Editing an antibody Fv against 4a-hydroxytetrahydrobiopterin dehydratase

The target is 4a-hydroxytetrahydrobiopterin dehydratase from Bacteroidota: MAGNNRNHLWDHKETRLERTFVLPSFQASLDFVAAVGAIAEACNHHPFIAIDYRTVVLYSTTHDEGNVVTDLDHELAQKIDAAFAAVD

The starting Fv, with VH and VL each numbered sequentially, is: VH: QVQLQQPGAELVQPGTSVRLSCKASGYTFTRDIMHWVKQRPGQGLEWIGEIIPSVGAANYNEKFKTKATLTVDKSSSTAYMQLSSLTSEDSAVYYCTRFNSYGNKRAYWGQGTLVTVSA VL: DIQMTQSPASLSASVGETVTITCRASGNVRKYFAWYQQKQGKSPQLLVYNANKLADGVPSRFSGSESGTQYSLKINSLQPEDFGSYYCQHSLSTPPTFGSGTKLELK

Predicted complex (target, then binder):
């Protein structure tokens, strides 16, 4: 059932998935990153996270597979998108 | 220590809805994902869905998308699952659980709520 | 979805015996794999995580192993408290799925 979960909101680079999020405030950015952290810990799969005021940039790749995009990255991205939709 | 408290049983009528509760204690409720699992007699375990308490976002098994609705109340550290349009196929034990994630040596399960849908 | 084919469905054994339960994943789930024990009337309890790591408090007579997409739970020298049901589970992707279970009964 994995085929119907491919995400159009993330940029699919050769070695990673990327998405930039814009939040209404710096505190909202911190709260969103806290939710991303909870997701990453539960999945035991962790994205690169950068916070620039109201902008959050996330990259996800599977390092153990040689820095390629796998189902782990797609699952993480889907959960992060759901978290963003609930916050925004 | 971590506890997930669930009511022991619910007796309900077909066609109605029921809301099951799972009260968490012993950890920071908003730091982890809560999962729900169904177990029918003679059947295995089925994952229903998960909810991220900090933001209230839920993800569902497609099989249960129209059956179950997951919510949380952060102020009481309680997760809820509503089951709608109940039929005999919904008679089961329902668990809330924090699954073991990679690197964690522990998993925590509620004691389960036995839902009986009587004809 | 990744399916978990667990065998045997039931198993009778005596205290002191060694038993092995197997589970085959329909896709590669690598280390995102766990074994649970469920005693009658109780919730499932984690035995093995990451395919081969023992959860806290689990006796060393339990061991998990993997070969390709096949996963095994071995119980050496069964004790009276080991009888009950056992389930495998993958957690690689949504939905996580469980094996159908193995009921381990006292002969």
């Amino acid at each position: 059932m994995a085929g119907n979960n491919r995400n159009h909101l993330w940029d699919h680079k050769e070695t990673r998935l990327e998405r930039t999020f814009v939040l209404p405030s710096f505190q909202a950015s911190l709260d969103f990153v806290a939710a991303v952290g909870a997701i990453a810990e539960a999945c035991n799969h962790h994205p690169f996270i950068a916070i620039d005021y109201r902008t959050v940039v996330l990259y996800s790749t599977t390092h153990d597979e040689g820095n390629v995009v796998t189902d782990l990255d797609h699952e993480l991205a889907q959960k992060i998108d759901a978290a963003f939709a609930a916050v925004d | 220590q971590v506890q997930l408290q669930q009511p022991g049983a619910e007796l309900v009528q077909p066609g109605t809805s029921v809301r099951l509760s799972c009260k968490a204690s012993g950890y920071t409720f908003t730091r982890d994902i809560m999962h729900w699992v169904k177990q029918r007699p003679g059947q295995g375990l089925e994952w229903i869905g998960e909810i991220i308490p900090s933001v209230g976002a839920a993800n569902y098994n497609e099989k249960f998308k129209t059956k179950a609705t997951l919510t949380v109340d952060k102020s009481s550290s309680t997760a809820y699952m509503q089951l709608s349009s109940l039929t005999s196929e919904d008679s089961a034990v329902y668990y809330c659980t924090r699954f073991n994630s990679y690197g964690n040596k522990r998993a925590y399960w509620g004691q389960g709520t036995l839902v009986t849908v009587s004809a | 979805d990744i399916q978990m084919t667990q065998s045997p469905a039931s198993l009778s054994a005596s205290v002191g015996e060694t038993v092995t339960i197997t589970c085959r994943a329909s896709g590669n789930v690598r280390k995102y794999f766990a074994w649970y024990q469920q005693k009658q009337g109780k919730s499932p309890q984690l035995l093995v995580y990451n395919a081969n790591k023992l959860a806290d408090g689990v006796p060393s007579r339990f061991s998990g192993s993997e070969s390709g997409t096949q996963y095994s739970l071995k119980i050496n020298s069964l004790q009276p408290e080991d009888f009950g049901s056992y389930y495998c589970q993958h957690s690689l992707s949504t939905p996580p799925t469980f094996g159908s279970g193995t009921k381990l009964e006292l002969k």

All structures and binding outcomes here are predictions, with no affinity measurements behind them.

The first variant changes R to Y at VL position 30, and computed binding goes down. The arginine, in CDR-L1, forms a salt bridge with E65 in a target loop. Tyrosine cannot supply that charge, which may matter in this setting, but its own placement is uncertain. The starting design remains the running best.

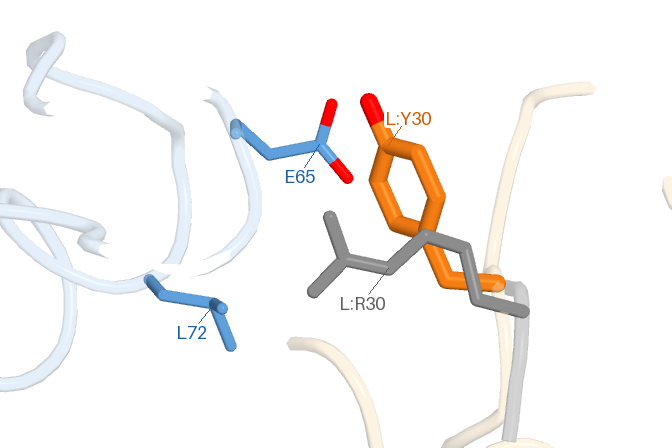
R to Y at VL position 30 near target E65 and L72, with the old side chain gray, the new one orange and the target blue. Dashes in these pictures mark polar contacts in a single prediction; the description keeps to bonds found in a majority of the models.

Combining E to D at VH position 50 with S to D at VH position 101 brings a large predicted loss. Originally, VH E50 forms a salt bridge with target K79, and VH S101 rests against target A42. Aspartate might fall short of the lysine or bring unwelcome charge beside the alanine, but without a reliable model neither edit can be singled out.

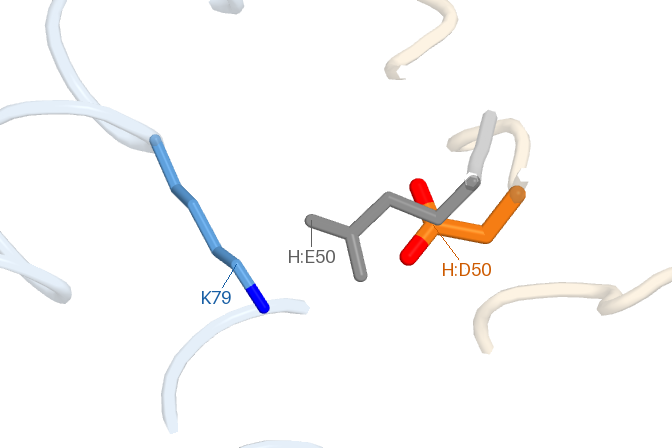
E to D at VH position 50, with target K79.

With S to N at VH position 101, predicted binding is essentially unchanged. Asparagine meets target A42 just as serine does, so this CDR-H3 site seems to tolerate a somewhat larger neutral group. The edit is not kept.

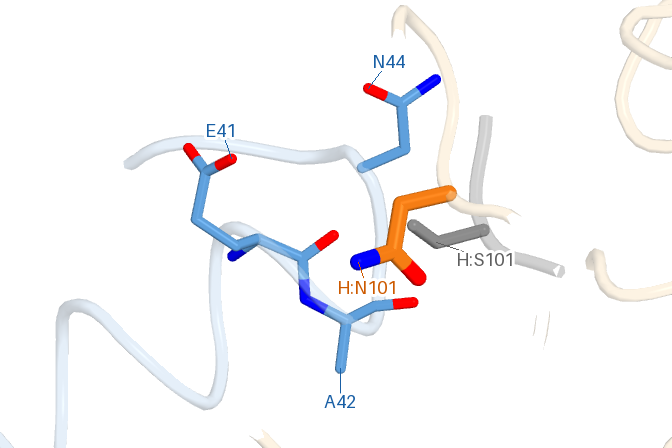
S to N at VH position 101, with target E41, A42 and N44.

V to L at VH position 55 is strongly disfavored by the calculation. The CDR-H2 valine fits against A83 and A86 on a target helix. Leucine is also hydrophobic but reaches farther and may crowd that surface, although no dependable structure emerges to confirm this.

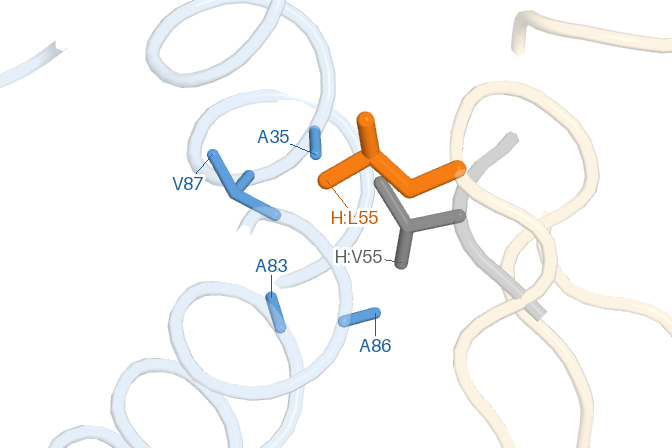
V to L at VH position 55, with target A35, A83, A86 and V87.

G to H at VH position 103 leaves computed binding about level. Glycine grazes target N44, whereas histidine grazes target E41. Elsewhere, VH I33 reaches target A38, and VL Y32 meets target N44 and hydrogen-bonds to its backbone. These additions yield no clear benefit, and glycine stays.

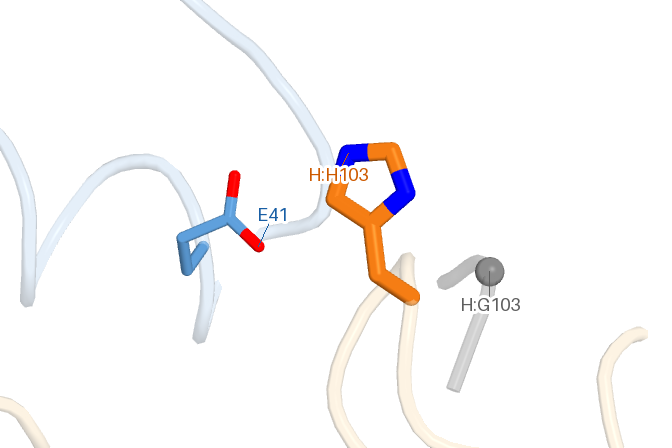
G to H at VH position 103 near target E41, with the old binder laid onto the new pose.

D to Y at VH position 32 is expected to reduce affinity. The CDR-H1 aspartate only brushes target A42, and the tyrosine variant cannot be placed with confidence, so the contacts leave this loss unexplained.

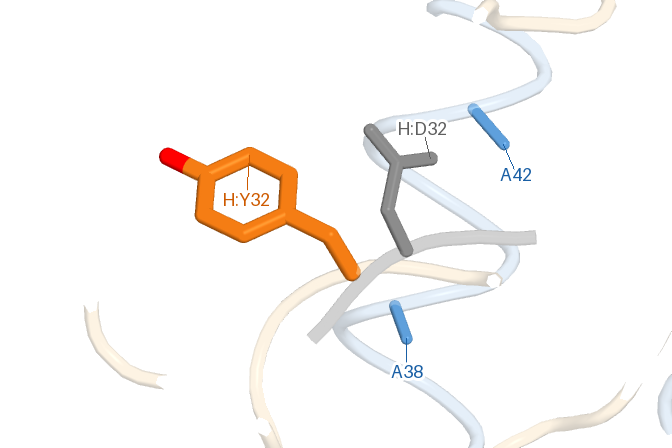
D to Y at VH position 32, with target A38 and A42.

Pairing Y to A at VH position 102 with T to D at VL position 94 sends computed binding sharply down. VH Y102 lies against target N44 and makes a backbone hydrogen bond to it, while VL T94 hydrogen-bonds to target E75. Removing the ring and placing an acid near a glutamate could both hurt, but the new arrangement is unresolved.

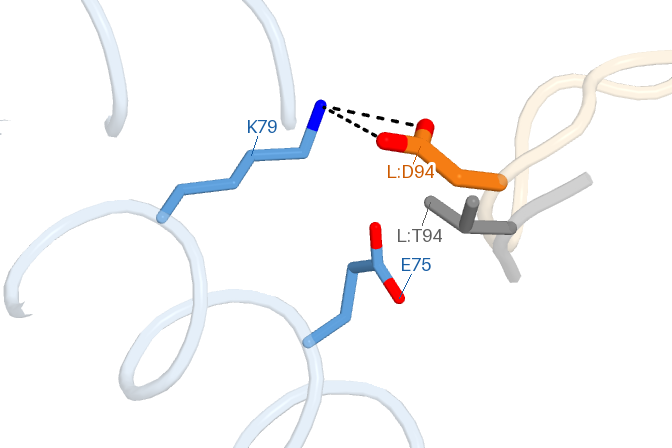
T to D at VL position 94, with target E75 and K79.

I to V at VH position 52 together with T to N at VL position 94 gives a large predicted loss. The isoleucine makes hydrophobic contact with target I39, and the threonine holds target E75 through both backbone and side chain. No trustworthy geometry results, and this variant alone cannot say which edit is responsible.

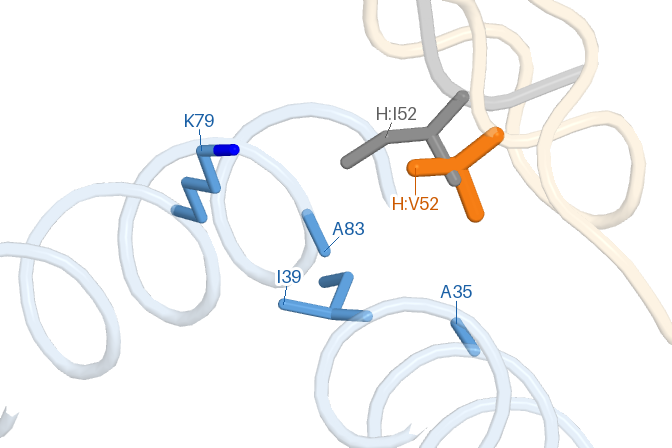
I to V at VH position 52, with target A35, I39, K79 and A83.

After T to V at VH position 30, predicted binding stays much the same. Both residues only skim target A38, so trading a hydroxyl for a methyl probably matters little at this edge. The starting design is still the running best.

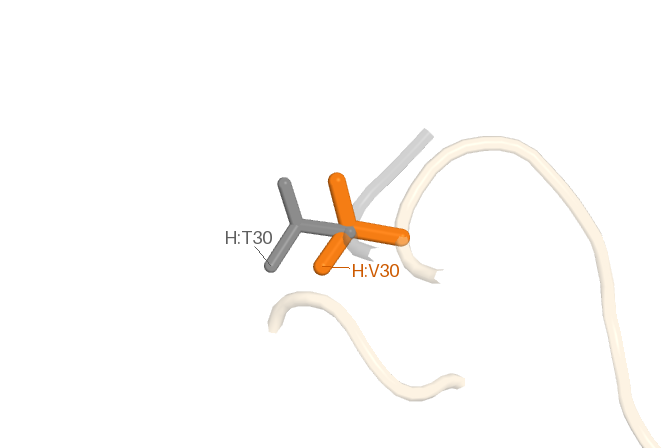
T to V at VH position 30, with no target residue close enough to be drawn.

Y to R at VL position 32 is expected to enhance affinity greatly. Like tyrosine, arginine lies against target L72, but it also hydrogen-bonds to the backbone of target C43 and N44. A helix ends there, and its exposed carbonyls plausibly suit a long, positively charged donor. VL R30 gains contact with target T70 and L72, while VL S93 loses touch with target E75. This variant becomes the running best.

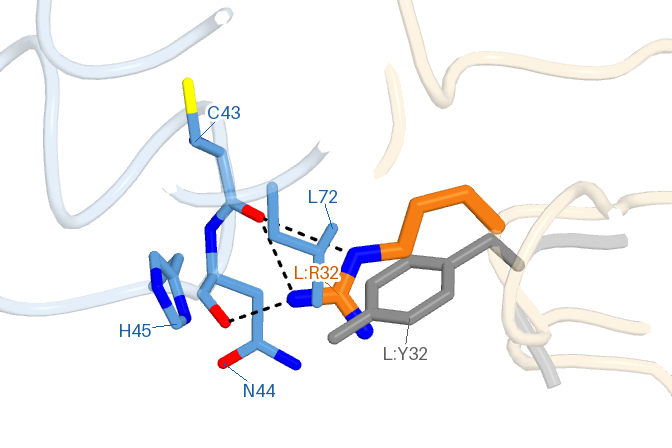
Y to R at VL position 32, with target C43, N44, H45 and L72.

On that background, I to V at VH position 52, now alone, improves predicted binding. Valine keeps the contact with target I39. VH I33 reaches target A38 and VH V55 reaches target A35, although VL L92 leaves target D71. The smaller side chain may let its neighbors settle closer, and the edit is carried forward. This casts suspicion on VL N94 in the earlier pair, though the backgrounds differ.

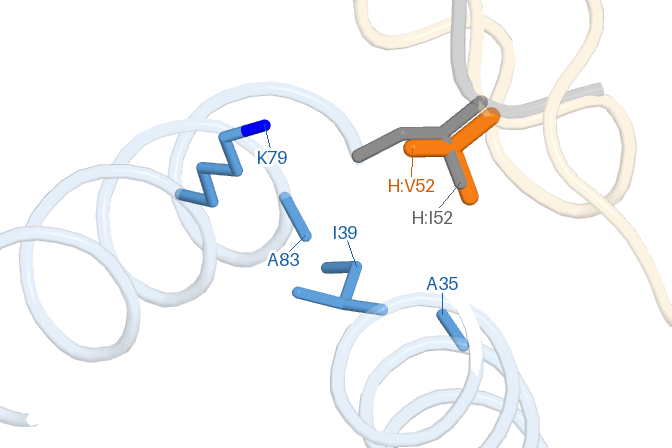
I to V at VH position 52, with target A35, I39, K79 and A83.

For T to K at VL position 94, computed binding falls steeply. Lysine might seem a natural partner for target E75, but it replaces a compact CDR-L3 residue already hydrogen-bonded there. The variant has no well-defined bound structure, so a poor fit for the long side chain is only an inference.

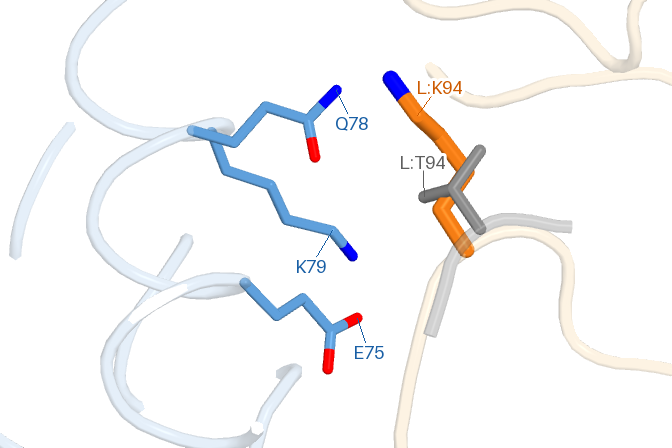
T to K at VL position 94, with target E75, Q78 and K79.

V to W at VH position 55 produces a large predicted loss. Valine sits among target A35, A83, A86 and V87. Tryptophan gives up A86 but adds target D31 and F32 and a hydrogen bond to the A83 backbone, while VL L92 regains target D71. Taken with the leucine result, this suggests a space too small for extra bulk, whatever contacts it adds.

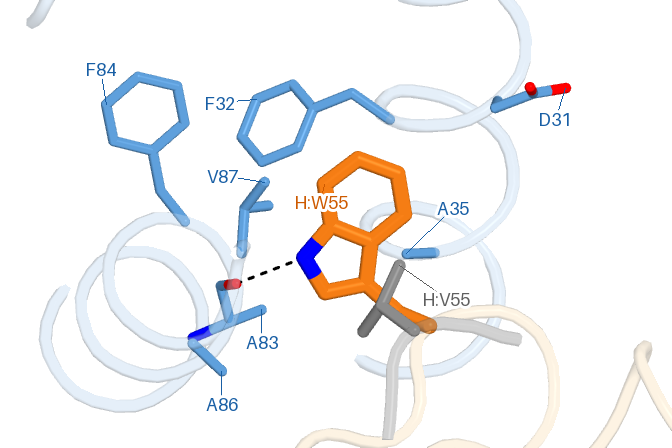
V to W at VH position 55, with target D31, F32, A35, A83, F84, A86 and V87.

R to N at VL position 30 reduces predicted binding. Arginine pairs with target E65 and stretches across target T70 and L72, whereas asparagine makes only glancing contact with E65 and L72. It seems to offer neither the charge nor the reach.

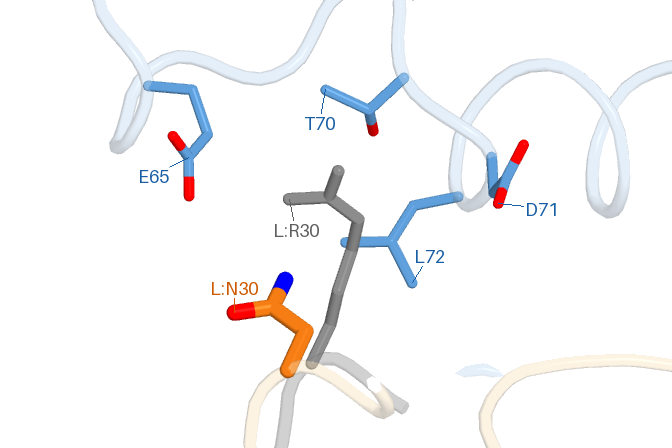
R to N at VL position 30, with target E65, T70, D71 and L72.

G to S at VH position 103 combined with R to Y at VL position 30 gives a predicted gain. Where glycine has no lasting contact, serine hydrogen-bonds to target E41 through backbone and side chain. VH S101 also meets E41, and VH Y102 reaches target H46. Tyrosine gives up the salt bridge but covers target E65, T70 and L72. Both edits enter the running best. Since this tyrosine alone is disfavored in the starting design, it may depend on the intervening edits or be offset by the serine; neither edit can take the credit alone.

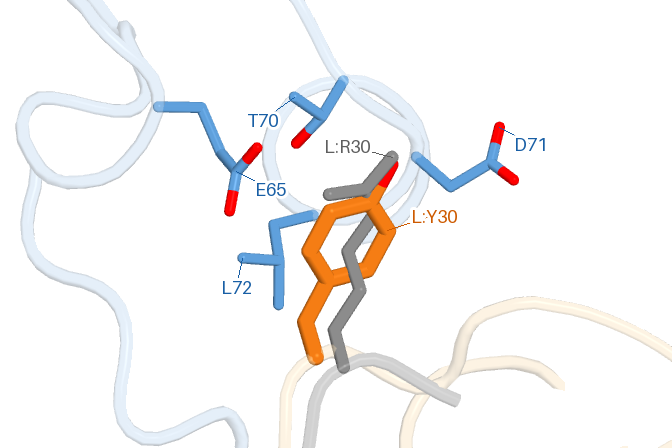
R to Y at VL position 30, with target E65, T70, D71 and L72.

Predicted binding barely moves with S to I at VH position 54. Serine only brushes target A35, while isoleucine leans on both A34 and A35. The added hydrophobic contact brings no clear return, and serine stays.

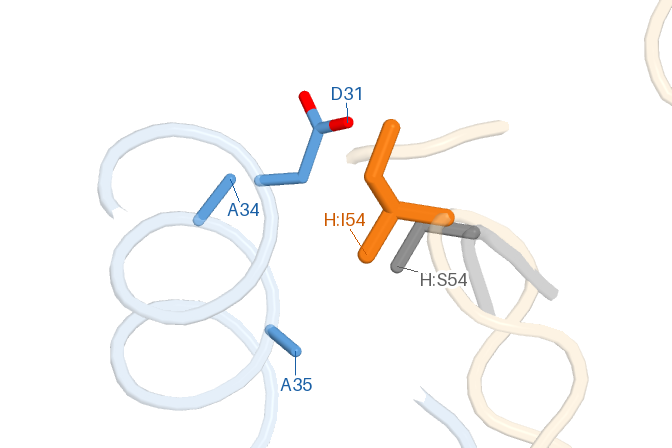
S to I at VH position 54, with target D31, A34 and A35.

R to N at VL position 32 is disfavored by the calculation. The hydrogen bonds to the backbone of target C43 and N44 disappear, leaving only faint contact with those residues and target L72. Asparagine can donate hydrogen bonds but is probably too short here.

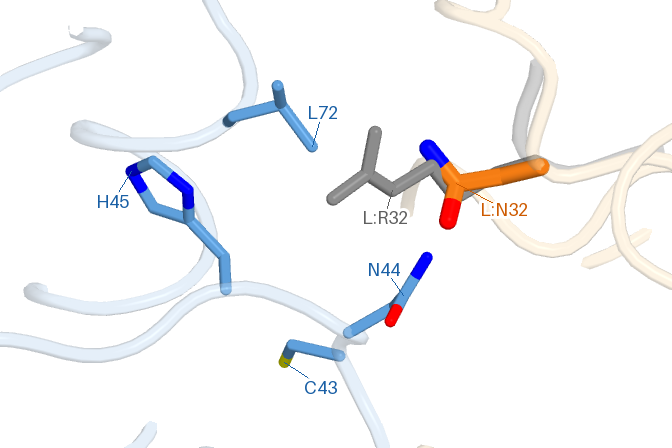
R to N at VL position 32, with target C43, N44, H45 and L72.

With T to D at VL position 94 on its own, computed binding goes down. Aspartate forms a salt bridge with target K79, and VL S93 regains target E75. However, threonine's hydrogen bonds to E75 give way to a close approach of like charges, which probably outweighs those gains.

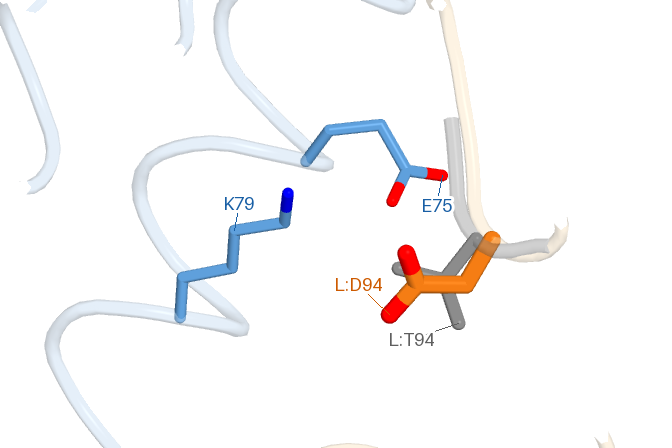
T to D at VL position 94, with target E75 and K79.

The overall best carries I to V at VH position 52, G to S at VH position 103, R to Y at VL position 30 and Y to R at VL position 32. Its predicted binding is greatly improved over the start, and its interface is modelled with confidence.

Its sequence is: VH: QVQLQQPGAELVQPGTSVRLSCKASGYTFTRDIMHWVKQRPGQGLEWIGEIVPSVGAANYNEKFKTKATLTVDKSSSTAYMQLSSLTSEDSAVYYCTRFNSYSNKRAYWGQGTLVTVSA VL: DIQMTQSPASLSASVGETVTITCRASGNVYKRFAWYQQKQGKSPQLLVYNANKLADGVPSRFSGSESGTQYSLKINSLQPEDFGSYYCQHSLSTPPTFGSGTKLELK

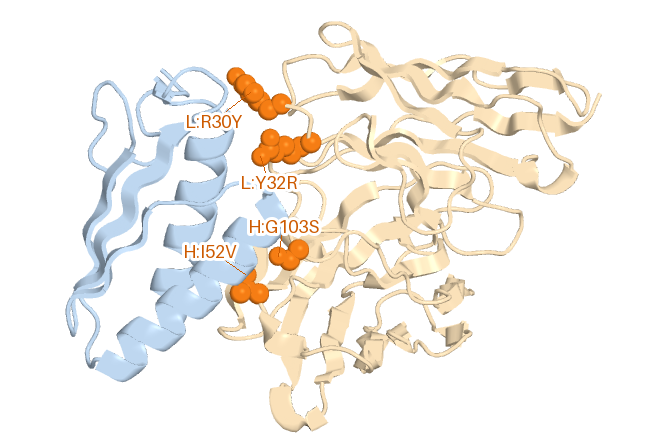
The final complex, with the target pale blue, the binder pale orange and side chains that differ from the start as orange spheres.

Against this target, the predictions favor a long, positive hydrogen-bond donor at VL 32 for the backbone of target C43 and N44, and threonine at VL 94 for target E75. Compact valines at VH 52 and 55 suit the hydrophobic helical surface around target A35, I39, A83 and A86. The favored design also pairs a small hydroxyl at VH 103, facing target E41, with a large side chain at VL 30 spanning target E65, T70 and L72. It retains the salt bridge from VH E50 to target K79 and the VH Y102 ring beside target N44 and H46, though neither is tested alone.

The predictions argue against extra bulk at VH 55, either charge at VL 94, short asparagines at VL 30 or 32, and tyrosine at VH 32. More hydrophobic residues at VH 30 or 54 offer no clear predicted gain.